# A minibinder for the strands of a thioesterase

A phenylalanine sits among lysines, asparagines and isoleucines on the strands of a thioesterase from Alphaproteobacteria. This patch and a neighbouring loop form the site for a helical minibinder of 73 residues.

Target sequence: MTLNIKKAGLEMVERANSSEKQVFGSFYLSRLLGLNISFKNNKCFVAFNSIPTLFNPQGTLHGGIISTLMDISMGHLFEKEQLAGTTIELKTNFLLPIRTEKIICEGSYIKKGKTISVMEAKLYRNDKKLAAYSTSTWKVFEKN

Starting binder: SEMSEEEWIDVLLSFALNKLEDPEFREEAKDILKYMYEDVGEEKFIAVAEEQAKDPKHKELVELMLEVAEEMQ

Predicted structure:
């Protein structure tokens, strides 16, 4: 354990606490992780700076964090559509290790259904290679 | 498979534009653009800025890109 990990952890919490917002695009977890979220070409993109604070004990980005980023990229597609959704299933394949680097994750629809939607996410390392691939199934309903 | 450099640049620009919608996040937008500068280099970065300048809605983005280019020299 190093001082850098503790300092980075405190900075994450300070960033998360900097706002009371709990909306798509800016919610506590997104601020805690320092996520950038945007939409382009009917896809949702999430940028994340991978840091040792979030590594597994073998020194690569924790699979749970990777899956969280991919889930967020897919779930934000509902906000773009004025819909709401609940995750039924999320499956992630971890293809390459991620170290201290920027990553970009993209989420998109495979099948946009009225009550069930199927989505996929692709997560890319700084060298632009695919490091994780995810699919998910969602229960869909109208936003009130 | 890989994401192309052009797609990577377009995505980074979209993040910066999103941050610039709120003046509070101007420094975060600047950090994204500094990363892009380091990733693609000065020549490509300036070419991207010139292309973005063709859209008047991107005036603030281009101004910030020029600030970054000056600082990173």
């Amino acid at each position: 354990m190093t001082l850098n990990i503790k300092k980075a952890g405190l900075e994450m919490v300070e960033r998360a606490n900097s706002s009371e917002k709990q909306v798509f695009g800016s919610f506590y977890l997104s601020r805690l992780l320092g996520l950038n979220i945007s939409f382009k070409n009917n896809k949702c993109f999430v940028a994340f700076n991978s840091i040792p604070t979030l590594f597994n004990p073998q020194g690569t980005l924790h699979g749970g964090i990777i899956s969280t980023l991919m889930d967020i990229s897919m779930g934000h597609l509902f906000e773009k559509e004025q819909l709401a959704g609940t995750t039924i299933e999320l499956k992630t394949n971890f293809l390459l290790p991620i170290r201290t680097e920027k990553i970009i994750c993209e989420g998109s629809y495979i099948k946009k259904g009225k009550t069930i939607s199927v989505m996929e996410a692709k997560l890319y390392r700084n060298d632009k290679k695919l490091a994780a691939y995810s699919t998910s199934t969602w229960k869909v309903f109208e936003k009130n | 498979s890989e994401m192309s450099e052009e797609e990577w640049i377009d995505v980074l620009l979209s993040f910066a534009l999103n941050k610039l919608e709120d003046p509070e996040f101007r420094e975060e937008a600047k950090d994204i653009l500094k990363y892009m500068y380091e990733d693609v280099g000065e020549e490509k970065f300036i070419a991207v800025a010139e292309e973005q300048a063709k859209d008047p809605k991107h005036k603030e983005l281009v101004e910030l890109m020029l600030e970054v280019a000056e600082e990173m020299q």

Every structure here is computed, and every binding outcome is inferred from those structures, with nothing measured. Each step mutates the parent sequence, the best design so far, and is compared with it.

## The N-terminal loop

Step 1. Does Glu2Asp/Glu7His leave the binder's affinity intact? Binder Glu2 lies against target Lys128 and Lys129, while Glu7 has no lasting contact.

Prediction: no, affinity drops. The variant has no reliable placement on the target. The shorter aspartate may reach the lysines less well, but either mutation could be responsible.

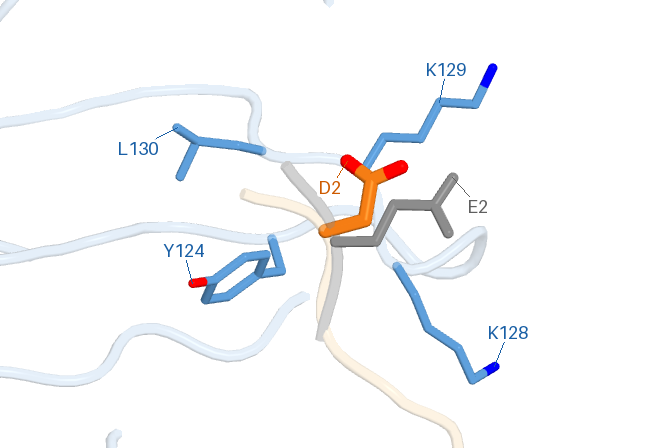
Glu2Asp near target Lys128 and Lys129, with the old side chain gray, the new one orange and target residues blue. These views use one predicted model apiece and draw its polar contacts as dashes; the text counts only contacts that most of the models share.

Step 2. How does Met3Gln/Tyr35Gln change affinity? Binder Met3 touches target Tyr124 and forms a backbone hydrogen bond with Lys128. Binder Tyr35, on the second helix, meets target Lys102 and hydrogen-bonds to Asn126.

Prediction: it probably lowers it sharply. No dependable complex emerges. Both mutations trade a largely nonpolar surface for an amide, which may weaken packing in two places.

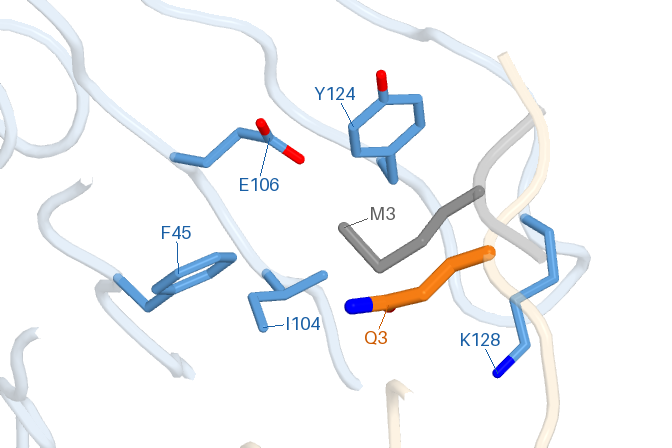
Met3Gln near target Ile104, Tyr124 and Lys128.

## The first helix against the strands

Step 3. Does Val11Ala/Ser14Phe retain, exceed or fall short of the parent's binding? Binder Val11 rests on target Phe45 and Ile104, and Ser14 grazes target Ser38.

Prediction: it falls far short. Its position on the target is uncertain. Alanine may leave the hydrophobic patch underfilled, phenylalanine may crowd the neighbouring strand, or both.

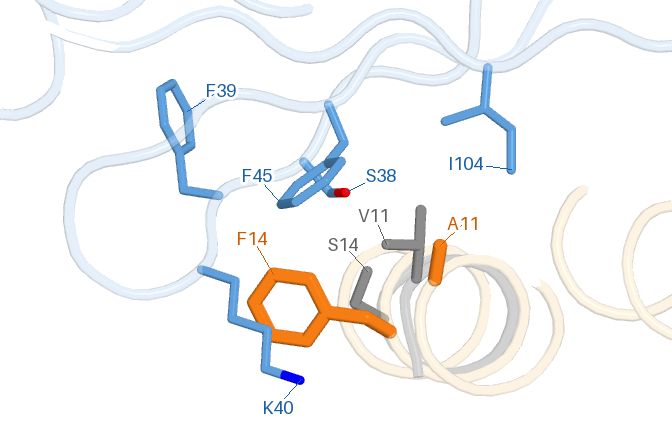
Val11Ala/Ser14Phe near target Ser38, Lys40, Phe45 and Ile104.

Step 4. Is Ser14Thr a help, a hindrance or neither? It adds a methyl group to the binder serine that skims target Ser38.

Prediction: neither, really. Thr14 touches target Lys40, and binder Asp10 gains a salt bridge to that lysine. Such exposed contacts may be worth little, and the starting design remains the parent.

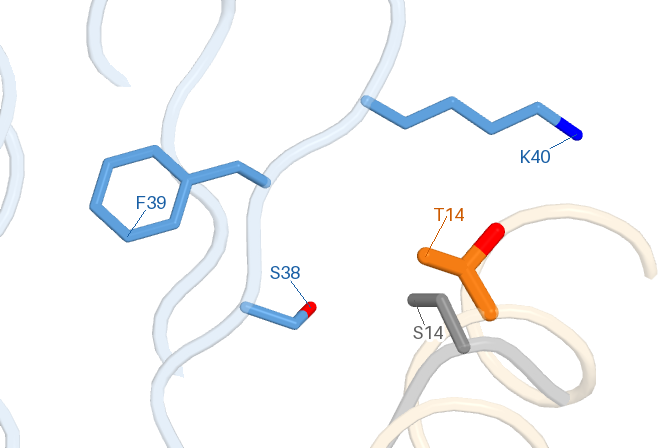
Ser14Thr beside target Ser38 and Lys40.

Step 5. Is affinity preserved in Glu2His/Phe15Gln? Binder Glu2 adjoins target Lys128 and Lys129. Binder Phe15 spreads over target Asn36, Ile37, Ser38, Phe45, Val46 and Ala47.

Prediction: affinity actually increases. His2 keeps both lysine contacts. Gln15 hydrogen-bonds to target Ser38 and to the backbone of Asn36 and Phe45, while binder Trp8 gains contacts with target Lys102, Ile103 and Tyr124. An amide can satisfy polar groups that a phenyl ring only covers, which may explain the gain, although His2 could contribute. Both mutations enter the parent sequence.

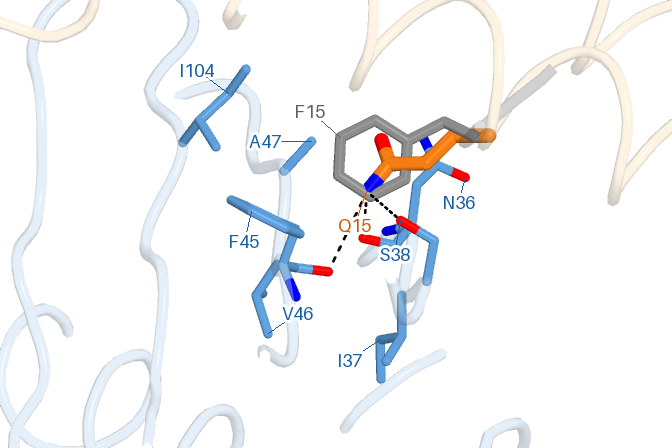
Phe15Gln among target Asn36, Ser38, Phe45 and Ala47.

Step 6. What does Gln15Met/Tyr35Phe do to affinity? Binder Gln15 makes the hydrogen bonds just described, and in this parent Tyr35 leans on target Lys102.

Prediction: it probably lowers it. Met15 covers much the same patch without hydrogen bonding. Phe35 touches target Asn49 and Lys102, and that lysine gains a salt bridge to binder Glu38 but loses contact with binder Leu12. The missing amide is a plausible cause, though the tyrosine hydroxyl goes too.

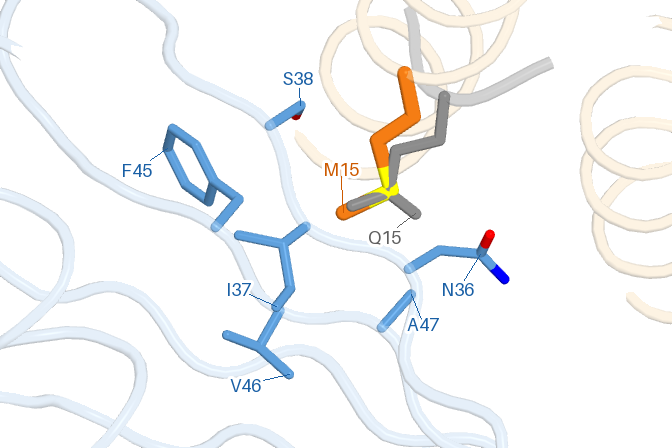
Gln15Met among target Asn36, Ser38, Phe45 and Ala47.

Step 7. Does Val11Pro/Glu70Lys match, beat or trail the parent? Binder Val11 covers target Phe45 and Ile104, whereas Glu70, on the fourth helix, has no regular partner on the target.

Prediction: it trails by a wide margin. The binder finds no trustworthy fit. Proline lacks the backbone NH that a helix needs and alters the side chain on the hydrophobic patch, making it the likelier culprit.

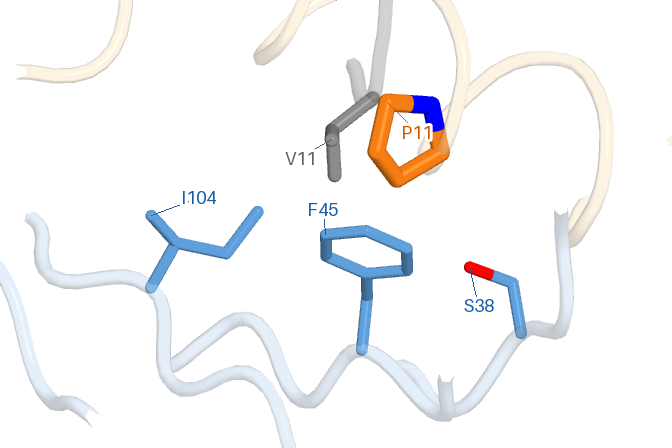
Val11Pro near target Ser38, Phe45 and Ile104.

## Around the hydrophobic patch

Step 8. Would Met3Glu/Lys19Arg help or hinder binding? In this parent, binder Met3 reaches target Phe45, Ile104 and Tyr124 and keeps its backbone bond to Lys128. Binder Lys19 only brushes target Asn36.

Prediction: a major hindrance. The model cannot place the variant with confidence. A carboxylate probably suits these nonpolar neighbours poorly, and it seems a larger disturbance than swapping one positive side chain for another.

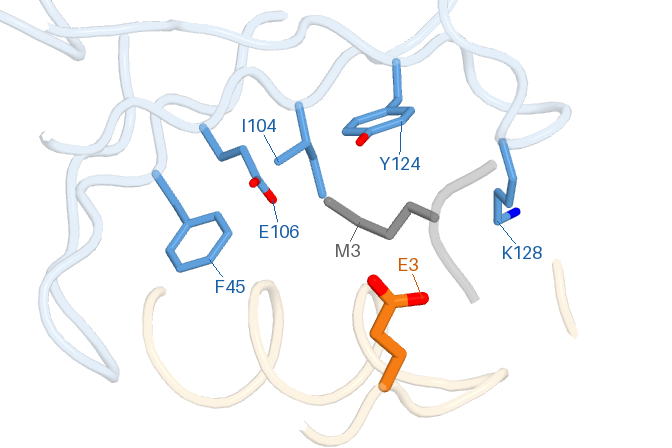
Met3Glu, laid onto the earlier design's pose, near target Phe45, Ile104, Glu106 and Tyr124.

Step 9. Does affinity survive Trp8Val/Asp10Gln? Binder Trp8 touches target Lys102, Ile103, Ile104, Tyr124, Arg125, Asn126 and Lys128. Binder Asp10 forms a salt bridge with target Lys40.

Prediction: no, it drops steeply. No convincing arrangement remains. Valine cannot span strand and loop as the broad indole ring does, which probably matters most, although the salt bridge is also removed.

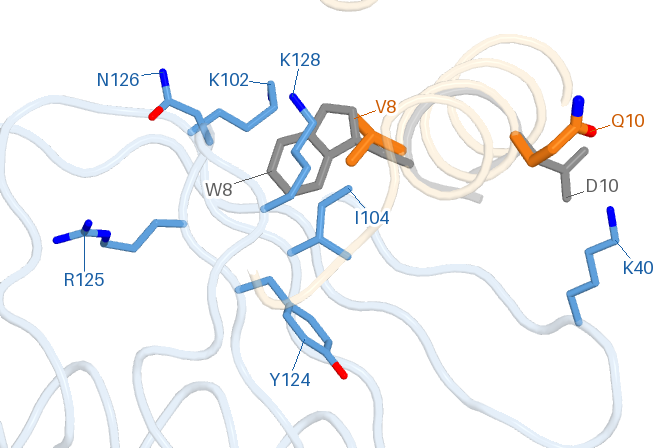
Trp8Val/Asp10Gln, laid onto the earlier design's pose, near target Lys40, Ile104, Tyr124 and Asn126.

Step 10. How does affinity respond to His2Trp/Gln15Tyr? Binder His2 lies along target Lys128 and Lys129, and Gln15 bonds to target Asn36, Ser38 and Phe45.

Prediction: it probably falls greatly. The binding geometry is unresolved. Phenylalanine fits at position 15 in the starting design, so a ring alone is an insufficient explanation. Tyrosine may lose the amide's bonds and fit its hydroxyl badly, or Trp2 may be at fault.

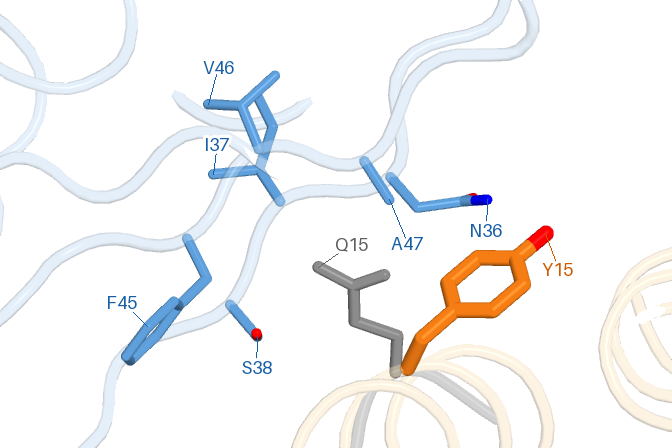
Gln15Tyr, laid onto the earlier design's pose, near target Asn36, Ser38 and Phe45.

Step 11. Does Val11Arg/Leu12Met equal, surpass or fall below the parent's binding? Binder Val11 sits on target Phe45 and Ile104, and Leu12 touches target Lys102 and Ile104.

Prediction: it falls far below. The variant has no well-defined docking position. A long, charged arginine seems ill suited to the compact nonpolar space that valine fills, though methionine's share is unknown.

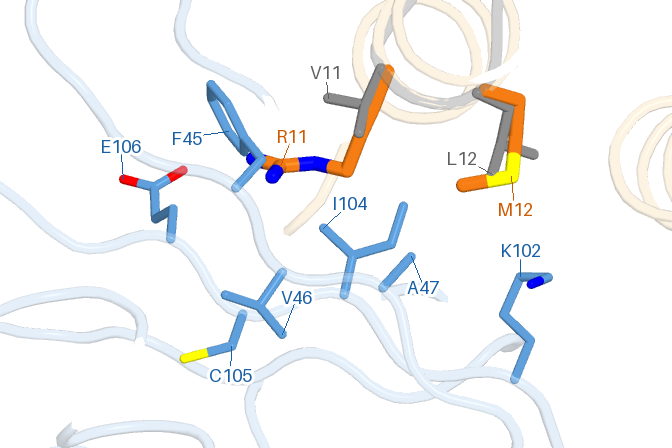
Val11Arg/Leu12Met, laid onto the earlier design's pose, near target Phe45, Lys102 and Ile104.

## The rim and the N-terminus

Step 12. What is the verdict on Asp10Asn/Ser14Gly: help, hindrance or neither? Binder Asp10 pairs with target Lys40, and Ser14 lightly touches target Ser38.

Prediction: neither. Asn10 just grazes Lys40, and Gly14 makes no lasting contact. As in step 4, this salt bridge seems to count for little, which also points toward Trp8 as the larger loss in step 9. The parent sequence stays as it is.

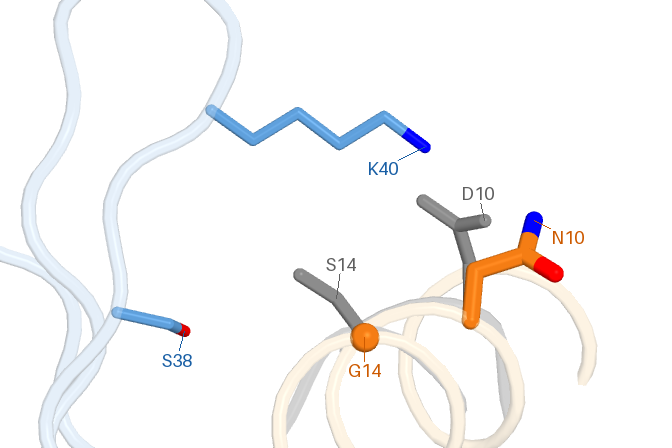
Asp10Asn/Ser14Gly beside target Ser38 and Lys40.

Step 13. Does Met3Asp leave affinity intact? Binder Met3 nestles against target Phe45, Ile104 and Tyr124, with its backbone bonded to Lys128.

Prediction: no, affinity drops heavily. No reliable complex forms in the model, and this time position 3 alone is responsible. Short, charged aspartate presumably cannot replace methionine's nonpolar reach, and nearby target Glu106 may repel it.

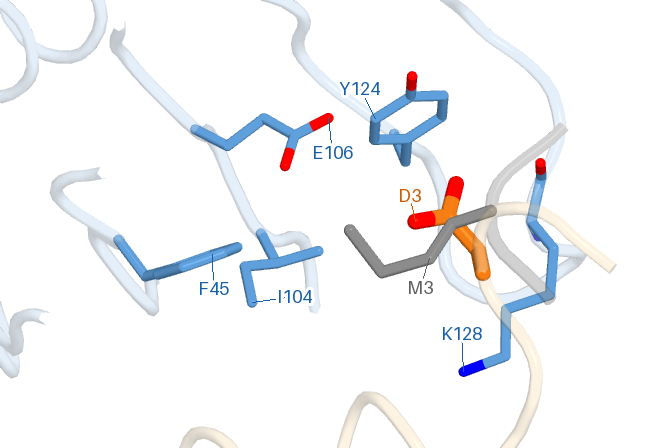
Met3Asp near target Phe45, Ile104, Glu106 and Tyr124.

Step 14. How does Ser1Ala/Met3Leu affect affinity? Binder Ser1 touches target Leu130 and shares a backbone hydrogen bond with it. Binder Met3 fills the space by target Phe45, Ile104 and Tyr124.

Prediction: it probably lowers it a great deal. The placement is again doubtful. Alanine can make the same backbone bond as serine, so suspicion falls on leucine. Hydrophobicity may not suffice here without methionine's long, unbranched shape.

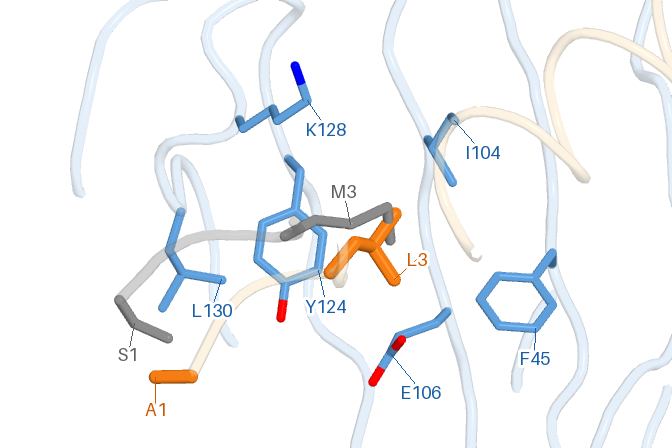
Ser1Ala/Met3Leu near target Ile104, Tyr124 and Leu130.

Step 15. Does Ser14Thr/Phe45Tyr retain, exceed or fall short of the parent's binding? Binder Ser14 skims target Ser38. The binder's own Phe45, on its third helix, has no consistent target contact.

Prediction: it exceeds it. Thr14 only brushes target Ser38 and Lys40, and binder Tyr45 still has no steady partner, so the contacts do not explain the gain. Ser14Thr alone makes little difference in step 4, but on a different parent, so credit remains unassigned. Both mutations are carried forward.

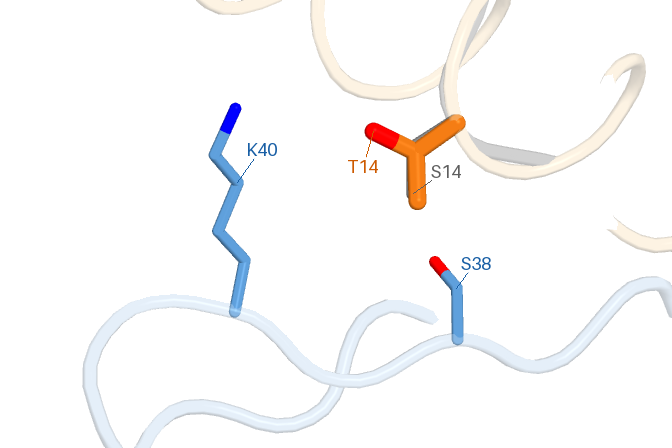
Ser14Thr near target Ser38 and Lys40.

## The middle of the first helix

Step 16. Is His2Glu/Gln15Ala good, bad or neutral for binding? Binder His2 flanks target Lys128 and Lys129, while Gln15 hydrogen-bonds to target Ser38 and the backbone of Asn36 and Phe45.

Prediction: a serious hindrance. Glu2 keeps the lysine contacts, but Ala15 hardly reaches Asn36 and Ser38. Binder Lys19 and Ile32 now meet target Asn36, and binder Asp22 pairs with target Lys21, while binder Tyr35 loses target Asn126. The likelier cause is alanine, which offers neither glutamine's bonds nor phenylalanine's coverage.

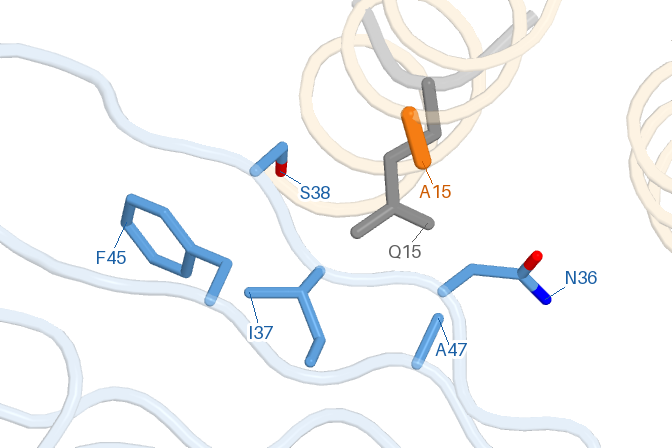
Gln15Ala near target Asn36, Ser38 and Phe45.

Step 17. Does affinity hold with Val11Gly/Leu12Tyr? Binder Val11 contacts target Phe45 and Ile104, and Leu12 lies against target Lys102 and Ile104.

Prediction: no, it drops sharply. The model settles on no credible fit. Glycine strips away the nonpolar contact and tends to loosen helices, and the bulkier tyrosine may add crowding.

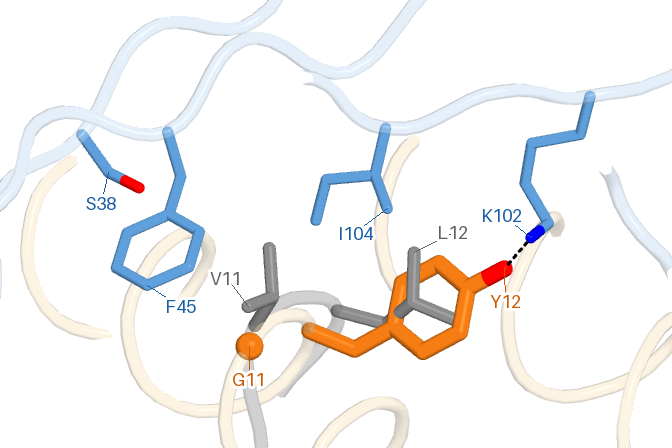
Val11Gly/Leu12Tyr near target Phe45, Lys102 and Ile104.

Step 18. How does Leu12Glu change affinity? Binder Leu12 lies between target Ile104 and the positively charged Lys102.

Prediction: it probably raises it. Glu12 gives up Ile104 but stays against Lys102 and forms a salt bridge with it. Binder Asp39 also gains a hydrogen bond to target Asn126. At this border of the hydrophobic patch, a complementary charge seems more useful than leucine's packing. The mutation is kept.

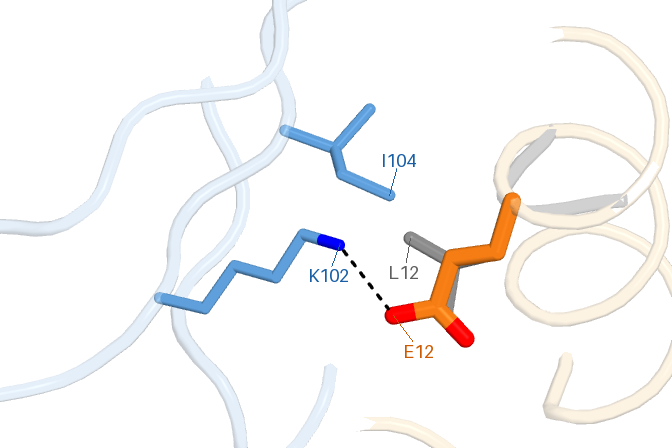
Leu12Glu beside target Lys102 and Ile104.

## What this target wants

The best design overall carries Glu2His/Leu12Glu/Ser14Thr/Phe15Gln/Phe45Tyr. It is predicted to bind far better than the starting design, with a confidently modelled interface.

Final binder: SHMSEEEWIDVELTQALNKLEDPEFREEAKDILKYMYEDVGEEKYIAVAEEQAKDPKHKELVELMLEVAEEMQ

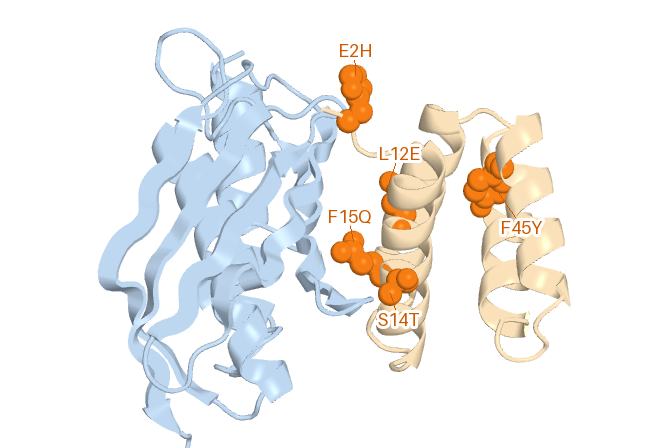
The whole final complex, with the target pale blue, the binder pale orange and side chains that differ from the start as orange spheres.

The predictions favor a nonpolar core of binder Met3, Trp8 and Val11 over target Phe45, Ile104 and Tyr124. Position 3 appears to need a long, flexible hydrophobic side chain, position 8 a broad ring, and position 11 a compact branched one. Only Met3 is tested in isolation, so the case for the other two rests on paired mutations.

Around that core, they favor matched polar partners: Gln15 for target Ser38 and the nearby strand backbone, and Glu12 for target Lys102. The final model also has binder Tyr35 and Asp39 bonding to target Asn126, Asp39 pairing with target Lys128, and the binder's N-terminal backbone bonding to target Lys128 and Leu130. Binder positions 10 and 14 look more forgiving of small, modest substitutions.

The predictions argue against replacing Met3, even with leucine, against shrinking Trp8, against charge, proline or a smaller residue at position 11, and against giving up the amide at position 15.